# Designing a minibinder for a Pantoea Tir chaperone family protein

The target is a Tir chaperone family protein from Pantoea.

Target sequence: MKPDDFFQKLQPLFKQLQVPEIPYNEKGFYTFVLSTGQIFLELTEVNTMVMLAFLPLPENLTVDLLLELLQANLTPDQPSRIVIAADKEEKQLCLWTDISTDKIYLEEIYPMLEQLNVTLEIIGRWFEDTKKQETGSKENNQRNLERGRQAEAMLNQRRR

Starting binder: MRRADLSEEEFRETKDLARIAYRAVRRFNGELDEDEELSEEKRELLDAIEAGEIPVFRVEGENQ

Computed backbone of the complex, before any changes:
Amino acid sequence: MKPDDFFQKLQPLFKQLQVPEIPYNEKGFYTFVLSTGQIFLELTEVNTMVMLAFLPLPENLTVDLLLELLQANLTPDQPSRIVIAADKEEKQLCLWTDISTDKIYLEEIYPMLEQLNVTLEIIGRWFEDTKKQETGSKENNQRNLERGRQAEAMLNQRRR
Amino acid sequence: MRRADLSEEEFRETKDLARIAYRAVRRFNGELDEDEELSEEKRELLDAIEAGEIPVFRVEGENQ
């Protein structure tokens, strides 16, 4: 798909989000900010659109919490698969999903964005709760692990 | 308007995240090698964001 065609296919989404003033980009790269975070859209050379968002990794991320995030990737999701990944160098959790450019319609891509937004909110809240407990005791560490399990359960419930 | 509702700090964060997004997409598609350095395309993308040629807009209201 050419960058011009990609831009035209995105216009219904931009209208729905009330940002029709987003200008054409010849590299097929677009970004905008939701209340939960910044979203990136990129056209690839393999006729897919990738939708990405990021969360800062907390400094107190345990192996157990990281494994729970990885377990969420085992659950197939609808309407689209959101992959939970990480960039170690930048200390960012990366949430991404993709779709064939043949399927870029509002009815397909708006639910994808909504699912990504909900996932960002769930994980972000979990990370914030963990951060607020860092001044605590051993009991706070146990509660942080319990909250991580709850976040994973919520993610698994929504994915199916 | 060059940058809709972004503060200076939010704009700097946008550049950092754009760099990460560029690298992530290339990794997803197998386009990054083990020795991939800062490519001219990535540099041009980041320069375009800095210059306001790729403006960032805030979406009003969540989950419309």
């Amino acid at each position: 798909m050419k960058p011009d065609d990609f831009f035209q296919k995105l216009q219904p989404l931009f209208k729905q989000l009330q940002v029709p003033e987003i200008p054409y980009n010849e590299k097929g790269f677009y970004t905008f900010v939701l209340s939960t975070g910044q979203i990136f859209l990129e056209l690839t050379e393999v006729n897919t659109m990738v939708m990405l968002a990021f969360l800062p990794l907390p400094e107190n991320l345990t192996v157990d919490l990281l494994l729970e995030l990885l377990q969420a990737n085992l659950t197939p999701d609808q309407p689209s698969r959101i992959v939970i990944a990480a960039d170690k160098e930048e200390k960012q959790l990366c949430l991404w999903t993709d779709i064939s450019t043949d399927k870029i319609y509002l009815e397909e891509i708006y639910p994808m964005l909504e699912q990504l937004n909900v996932t960002l909110e769930i994980i972000g809240r979990w990370f914030e709760d963990t951060k607020k407990q860092e001044t605590g005791s051993k009991e706070n560490n146990q509660r942080n692990l319990e909250r991580g399990r709850q976040a994973e359960a919520m993610l698994n419930q929504r994915r199916r | 308007m060059r940058r809709a509702d972004l503060s200076e700090e939010e704009f700097r964060e946008t550049k950092d995240l754009a760099r990460i997004a560029y690298r992530a997409v290339r990794r997803f598609n197998g386009e990054l090698d083990e020795d991939e350095e800062l490519s001219e395309e990535k540099r041009e993308l980041l320069d375009a964001i800095e210059a306001g040629e790729i403006p960032v807009f805030r979406v009003e209201g969540e989950n419309q």

All structures and binding outcomes here are computed predictions, and none has been measured.

## Step 1

We mutate the binder's first helix with Leu17 to Arg and Arg19 to Ser, its strand with Phe57 to Leu, and its tail with Glu60 to Asp. Leu17 touches the target's Phe40, Phe54 and Gln92, Arg19 pairs with target Glu90, Phe57 covers target Val19 and Glu21 through Pro23, and Glu60 grazes target Gln18. Is predicted binding impaired?

Yes, and no reliable pose emerges. A charge placed against aromatic rings is one plausible cause.

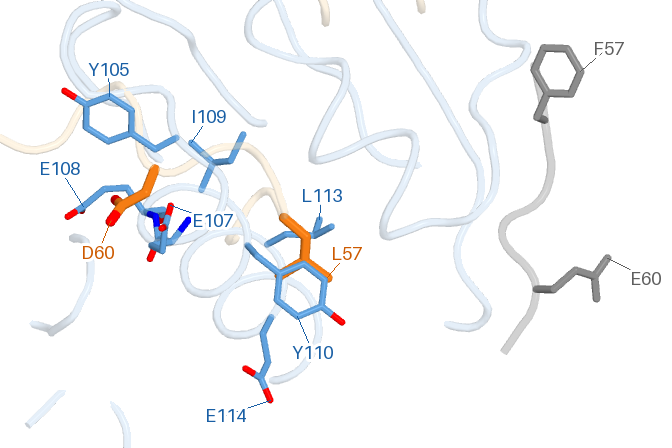
Phe57 to Leu and Glu60 to Asp, overlaid on the earlier pose near target Tyr110 and Leu113, with old side chains gray, new ones orange and target residues blue. Throughout, dashed lines are the polar contacts of just the one model drawn; only those that persist from model to model count as bonds in the text.

## Step 2

Would we regret ordering Leu17 to Gln, Ala21 to Leu and Glu62 to Thr? The first two sites face the target's Phe40 and Phe54, while Glu62, in the tail, touches its Ser35.

Probably: predicted binding worsens, with no convincing placement. The aromatic patch may dislike polarity at 17 or bulk at 21.

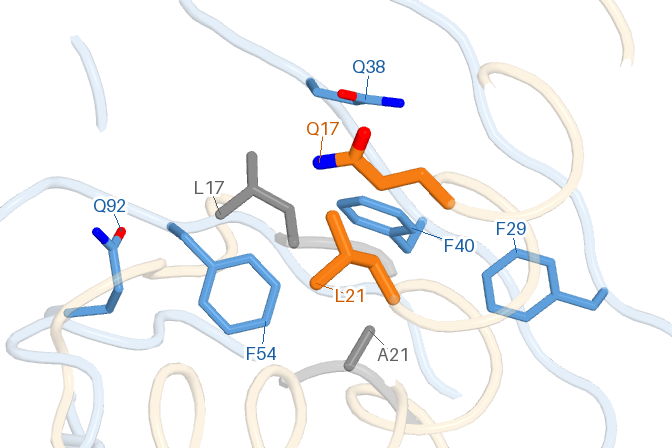
Leu17 to Gln and Ala21 to Leu, overlaid on the earlier pose by target Phe40 and Phe54.

## Step 3

Ala21 to Asn revisits the target's Phe40 and Phe54, while Glu62 to Ile and Gln64 to Glu replace tail residues touching its Ser35 and brushing its Tyr110. Does this make the binder stickier?

No, it is modelled as less sticky, and its position is uncertain. Asparagine may lack hydrogen-bond partners against those rings.

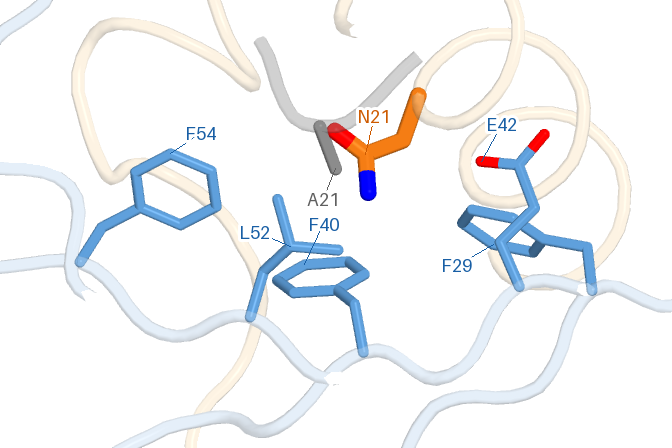
Ala21 to Asn, overlaid on the earlier pose by target Phe29, Phe40 and Phe54.

## Step 4

Leu17 to Ile faces the same rings. In the second helix, Glu44 to Lys and Leu45 to Tyr replace partners of the target's Lys27 and Phe29. Val59 to Ile alters a strand residue against target Leu17, Val19, Phe32 and Leu34. Does predicted binding suffer?

It does, leaving no dependable pose. Turning a salt bridge into two facing lysines could contribute.

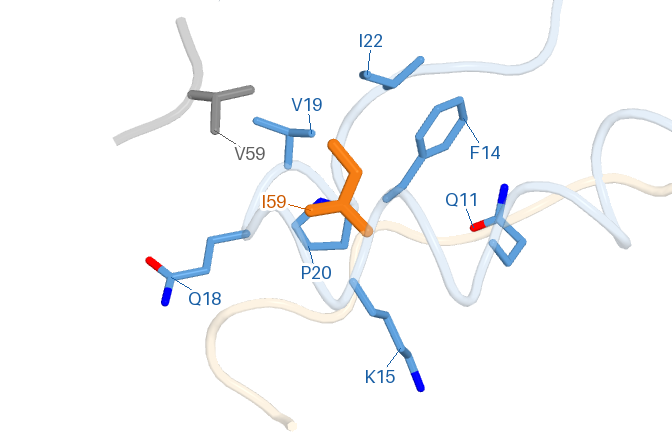
Val59 to Ile, overlaid on the earlier pose near target Phe14, Gln18 and Val19.

## Step 5

Are Thr14 to Val, Glu31 to Tyr and Arg58 to Lys a regrettable order? Helical Thr14 hydrogen-bonds to the target's Gln38, loop residue Glu31 sits near its like-charged Glu45, and strand residue Arg58 skims its Val19 and Val33.

Probably, since computed binding drops and the docking is unresolved. Valine lacks threonine's hydroxyl, which may matter.

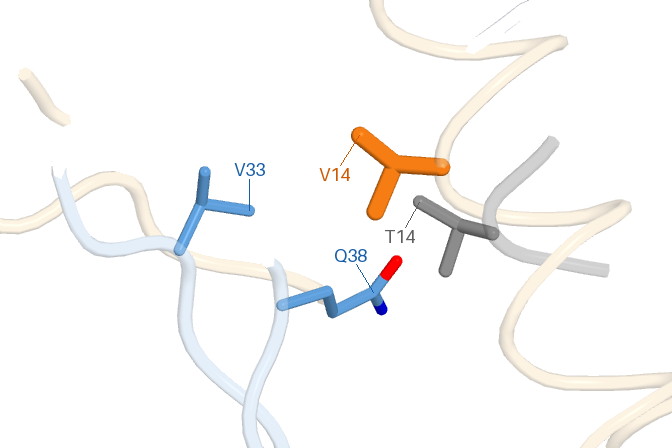
Thr14 to Val beside target Val33 and Gln38.

## Step 6

Next come Tyr22 to Leu and Phe28 to Met in the first helix, Arg43 to Ile in the second, and Glu62 to Leu. Tyr22 grazes the target's Glu42, Phe28 touches its Trp96, Arg43 has no steady partner, and Glu62 meets its Ser35. Stickier?

Yes, the prediction is stickier, and all four carry into the current lead. Leu62 lies against the target's helix at Tyr110, Leu113, Glu114 and Asn117. Met28 reaches target Val50 as well as Trp96, Leu22 meets target Phe29, and Ile43 stays unengaged. Added nonpolar packing probably helps, though no mutation is tested alone.

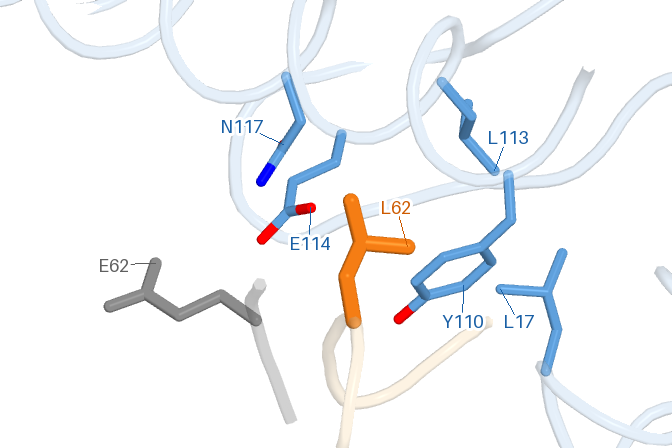
Glu62 to Leu by target Tyr110, Leu113, Glu114 and Asn117, with the old binder overlaid on the new pose.

## Step 7

Is binding impaired by Arg23 to Ile, Val25 to Gln and Leu45 to Phe? In the first helix, Arg23 now lacks a steady partner and Val25 touches the target's Glu42, Val50 and Leu52. Leu45 meets its Lys27 and Phe29.

Yes, in the prediction. The binder shifts, and Gln25 hydrogen-bonds to target Gln38, which Thr14 abandons. Phe45 keeps the same partners and Ile23 finds none. Losing valine's fit may unseat the helix.

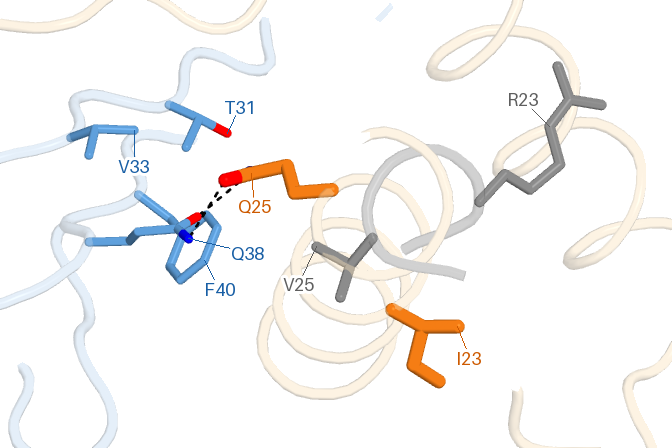
Val25 to Gln and Arg23 to Ile near target Gln38 and Phe40, with the old binder overlaid on the new pose.

## Step 8

Leu6 to Ile, Pro55 to Gln and Leu62 to Phe change loop residues touching the target's Val33, Pro23 and Tyr110 helix, respectively. Glu44 to Asp shortens the partner of its Lys27. Would we regret this order?

Probably: predicted binding falls sharply, without a credible pose. Phenylalanine may fit poorly where leucine sat.

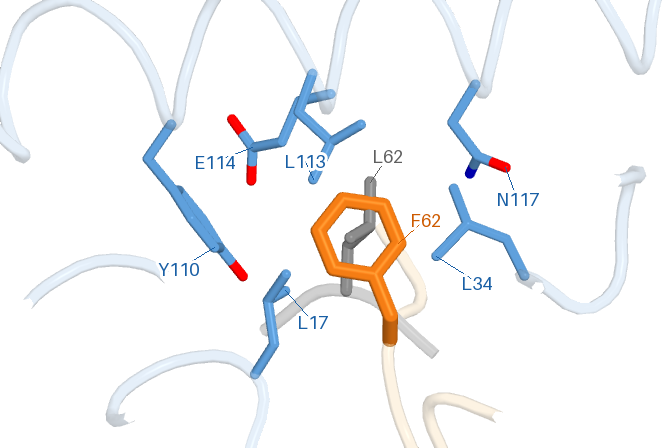
Leu62 to Phe among target Leu34, Tyr110 and Leu113.

## Step 9

Do Val25 to Lys, Phe57 to Tyr and Leu62 to Glu add stickiness? The old residues touch the target around Val50, Ile22 and Leu113, respectively.

No, the model makes it far less sticky and cannot place it reliably. Two hydrophobic contacts become charged, which is probably costly.

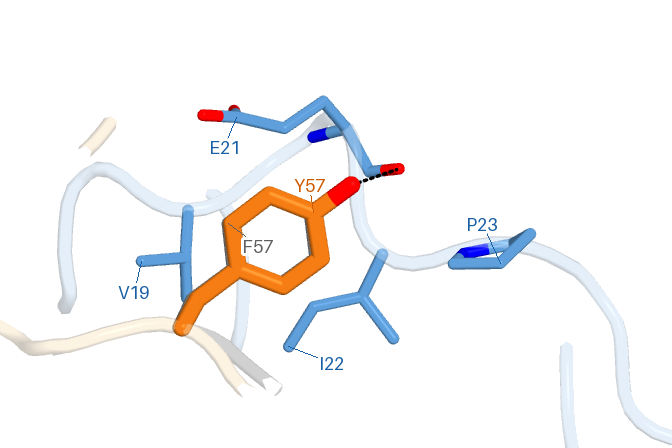
Phe57 to Tyr beside target Val19, Glu21, Ile22 and Pro23.

## Step 10

Consider Leu6 to Glu, Glu13 to Asp, Leu17 to Thr and Leu62 to Ser. The leucines touch the target's Val33, Phe40/Phe54 patch and Tyr110 helix, while helical Glu13 meets its Gln38. Is binding impaired?

Severely, by prediction, and no firm pose remains. Three leucines turn polar, presumably sacrificing hydrophobic burial.

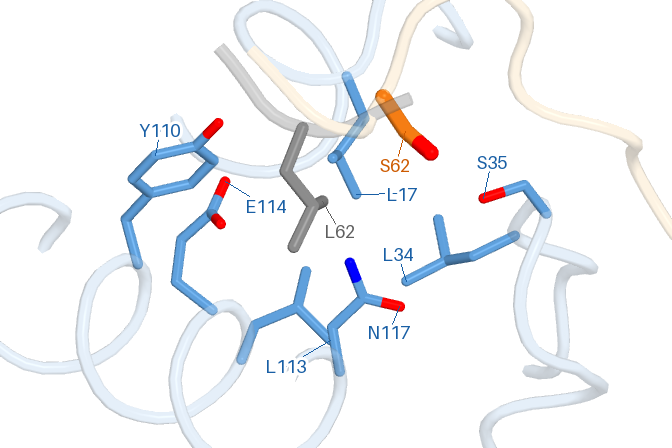
Leu62 to Ser near target Leu34, Tyr110 and Leu113.

## Step 11

Asp5 to Thr and Glu53 to Thr alter loop residues without steady partners. Leu22 to His and Met28 to Phe replace contacts with the target's Phe29 and Val50/Trp96. An order to regret?

Probably, as expected binding is much worse, with the pose undetermined. Phe28 docks in the starting design, so that ring alone is an unconvincing explanation.

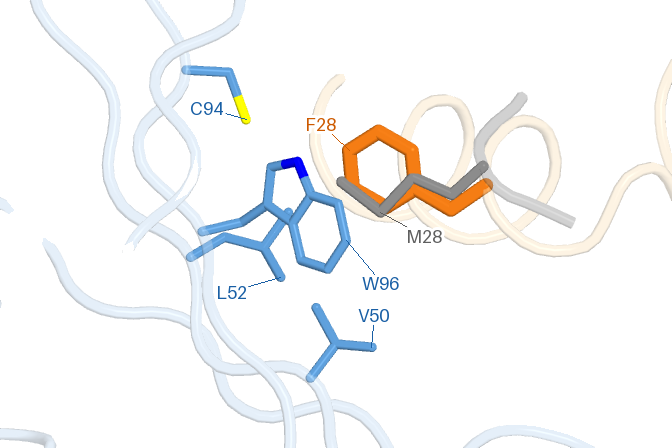
Met28 to Phe by target Val50, Leu52 and Trp96.

## Step 12

Is the binder stickier with Thr14 to Gln, Met28 to Trp, Ile54 to Gln and Val59 to Met? Thr14 bonds to the target's Gln38, Met28 touches its Trp96, loop residue Ile54 brushes its Asn25 and Phe29, and Val59 nestles by its Phe32 and Leu34.

No, it is predicted to be far less sticky, with no trustworthy docking. Larger residues may crowd these sites.

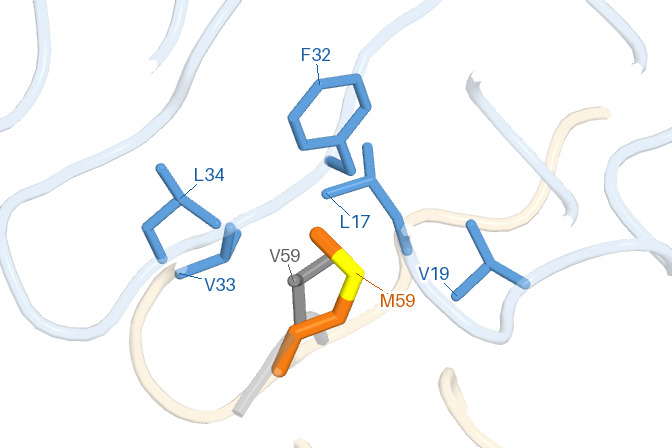
Val59 to Met among target Leu17, Val19, Phe32 and Leu34.

## Step 13

Ile20 to Asp, Ala21 to His and Val25 to Leu alter the helix face touching the target's Phe54/Glu90, Phe40/Phe54 and Val50/Leu52, respectively. Lys42 to Arg changes a second-helix salt bridge to target Glu42. Is computed binding harmed?

Yes, greatly, and no pose is convincing. Asp20 could repel target Glu90, while 21 and 25 may lack room.

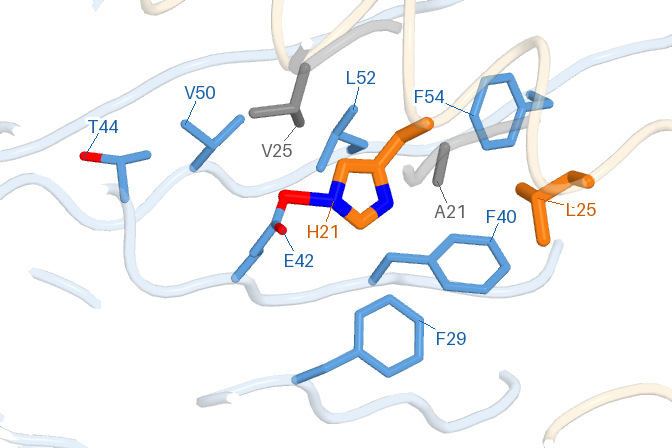
Ala21 to His and Val25 to Leu near target Phe40, Val50 and Phe54.

## Step 14

Would we regret Thr14 to Ser, Met28 to Phe and Ala48 to Pro? Thr14 bonds to and rests against the target's Gln38, Met28 touches its Val50 and Trp96, and Ala48, in the second helix, has no steady partner.

Probably, for predicted binding declines. Ser14 keeps the hydrogen bond without the packing, Phe28 keeps both partners, and Val25 loses target Val50 and Leu52. Pro48 remains unengaged but may distort its helix.

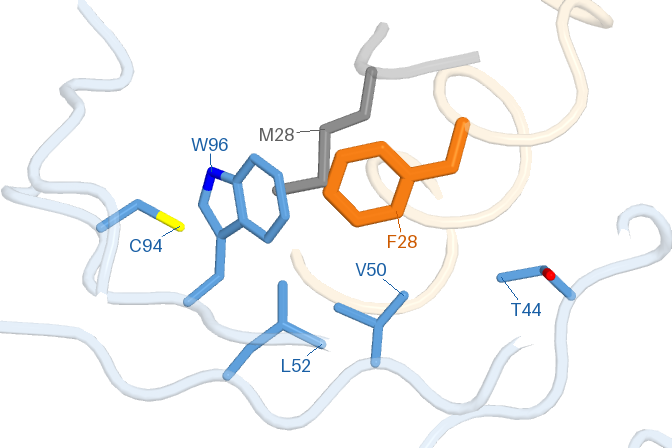
Met28 to Phe near target Val50, Leu52 and Trp96.

## Step 15

Do Ile20 to Tyr, Val25 to Tyr and Asn63 to Thr make it stickier? Ile20 touches the target's Phe54 and Glu90, Val25 its Glu42, Val50 and Leu52, and the tail's Asn63 makes a backbone hydrogen bond to its Tyr110.

No, modelled stickiness plunges and the placement is unreliable. Two tyrosines may overfill this helix face.

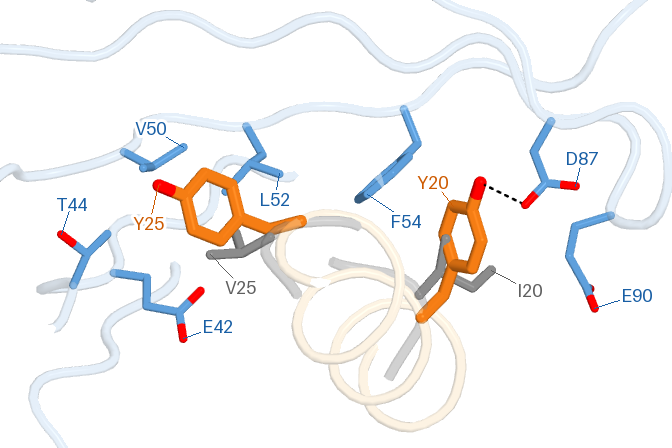
Val25 to Tyr and Ile20 to Tyr by target Val50, Phe54 and Glu90.

## Step 16

Is binding impaired by Ile20 to His, Asn29 to Asp and Lys42 to Glu? Ile20 touches the target's Phe54 and Glu90, Asn29 in the same helix has no steady partner, and Lys42 pairs with target Glu42.

Not at all: predicted binding is greatly enhanced, and all three join the current lead. His20 keeps both contacts and adds a hydrogen bond to target Glu90, plausibly suiting this half-aromatic, half-acidic site. Yet Asp29 approaches the like-charged target Glu45, and position 42 loses its salt bridge. The contacts do not fully explain so large a gain, and credit cannot be assigned.

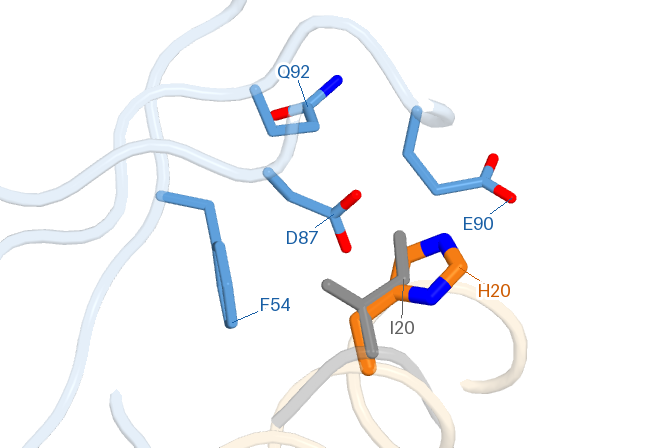
Ile20 to His beside target Phe54, Asp87, Glu90 and Gln92.

## Step 17

Now take Val25 to Phe, Asp29 to Leu, Glu31 to Pro and Leu45 to Gln. Val25 touches the target's Glu42 and Val50, both acids sit near its Glu45, and Leu45 meets its Phe29. Would we regret it?

Probably: computed binding is far worse. Phe25 adds target Phe29, Phe40 and Leu52, Leu29 touches target Thr44, Pro31 disengages, and Gln45 hydrogen-bonds to target Asn25. However, Ala18 and Ala21 lose target Phe29, and Glu44 loses its salt bridge. The bulky ring may displace a better fit.

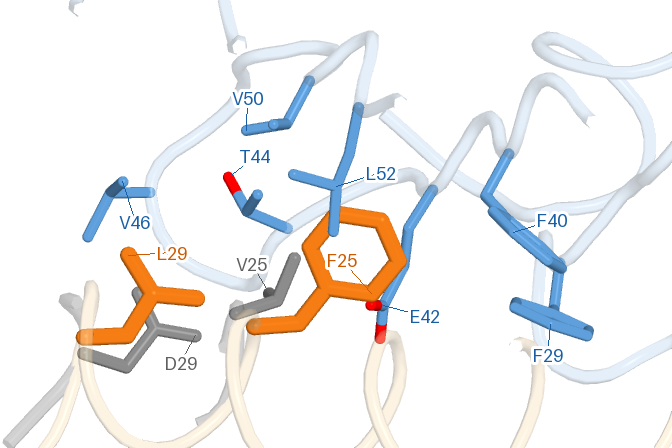
Val25 to Phe and Asp29 to Leu by target Phe29, Phe40, Thr44 and Val50.

## Step 18

Do Ala24 to Val, Ile54 to Gly and Phe57 to Met make the binder stickier? Helical Ala24 grazes the target's Leu52, Ile54 touches its Asn25, and Phe57 covers its Val19, Glu21 and Ile22.

No, it is predicted to be about equally sticky, so the current lead stays. Val24 meets target Leu52 and Phe54, while Met57 keeps its partners and adds a backbone hydrogen bond to target Thr31. Gly54 only brushes target Pro23, and Glu44's salt bridge disappears. Gains and losses may cancel.

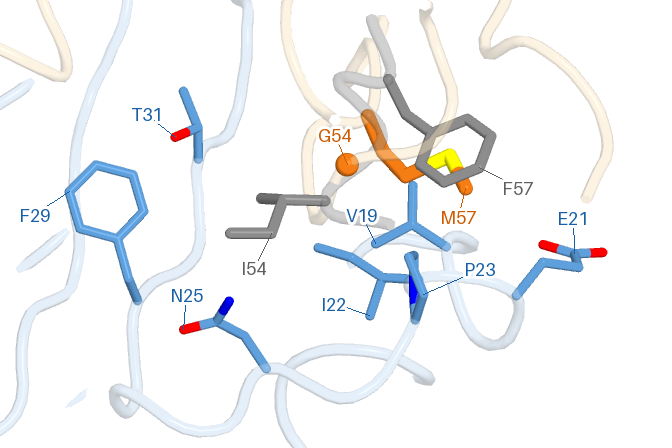
Phe57 to Met and Ile54 to Gly near target Val19, Ile22 and Asn25.

## What does this target want?

The best design combines the mutations of steps 6 and 16. It has a confidently modelled interface and far better predicted binding than the start.

Final binder: MRRADLSEEEFRETKDLARHALRAVRRMDGELDEDEELSEEEIELLDAIEAGEIPVFRVEGLNQ

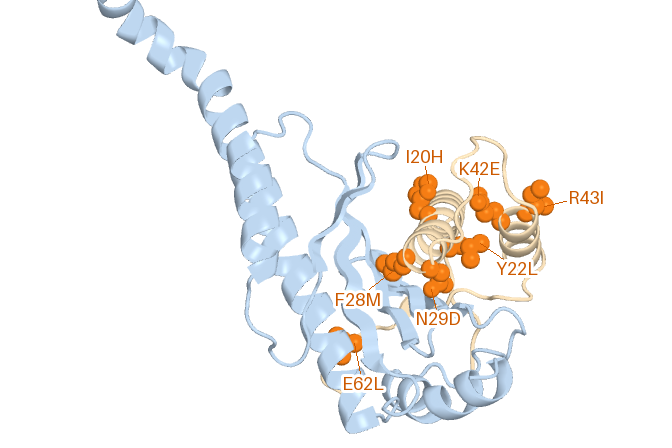
The final complex, with the target pale blue, the binder pale orange and side chains differing from the start as orange spheres.

The predictions favor a closely fitting first helix: Leu17, Ala18 and Ala21 against the target's aromatic patch of Phe29, Phe40 and Phe54, compact Val25 by its Val50, and flexible Met28 by its Trp96. At the margins, they favor Thr14 bonding to target Gln38, His20 to target Glu90, and Glu44 pairing with target Lys27.

They also favor a strand bonded backbone to backbone with target Val33, carrying Phe or Met at 57 and Val at 59, followed by Leu62 against the target's Tyr110 helix.

They disfavor variants with larger residues at 21 and 25, polar ones at 17 and 62, or Asp or Tyr at 20. Because mutations always come in groups, each preference remains an inference.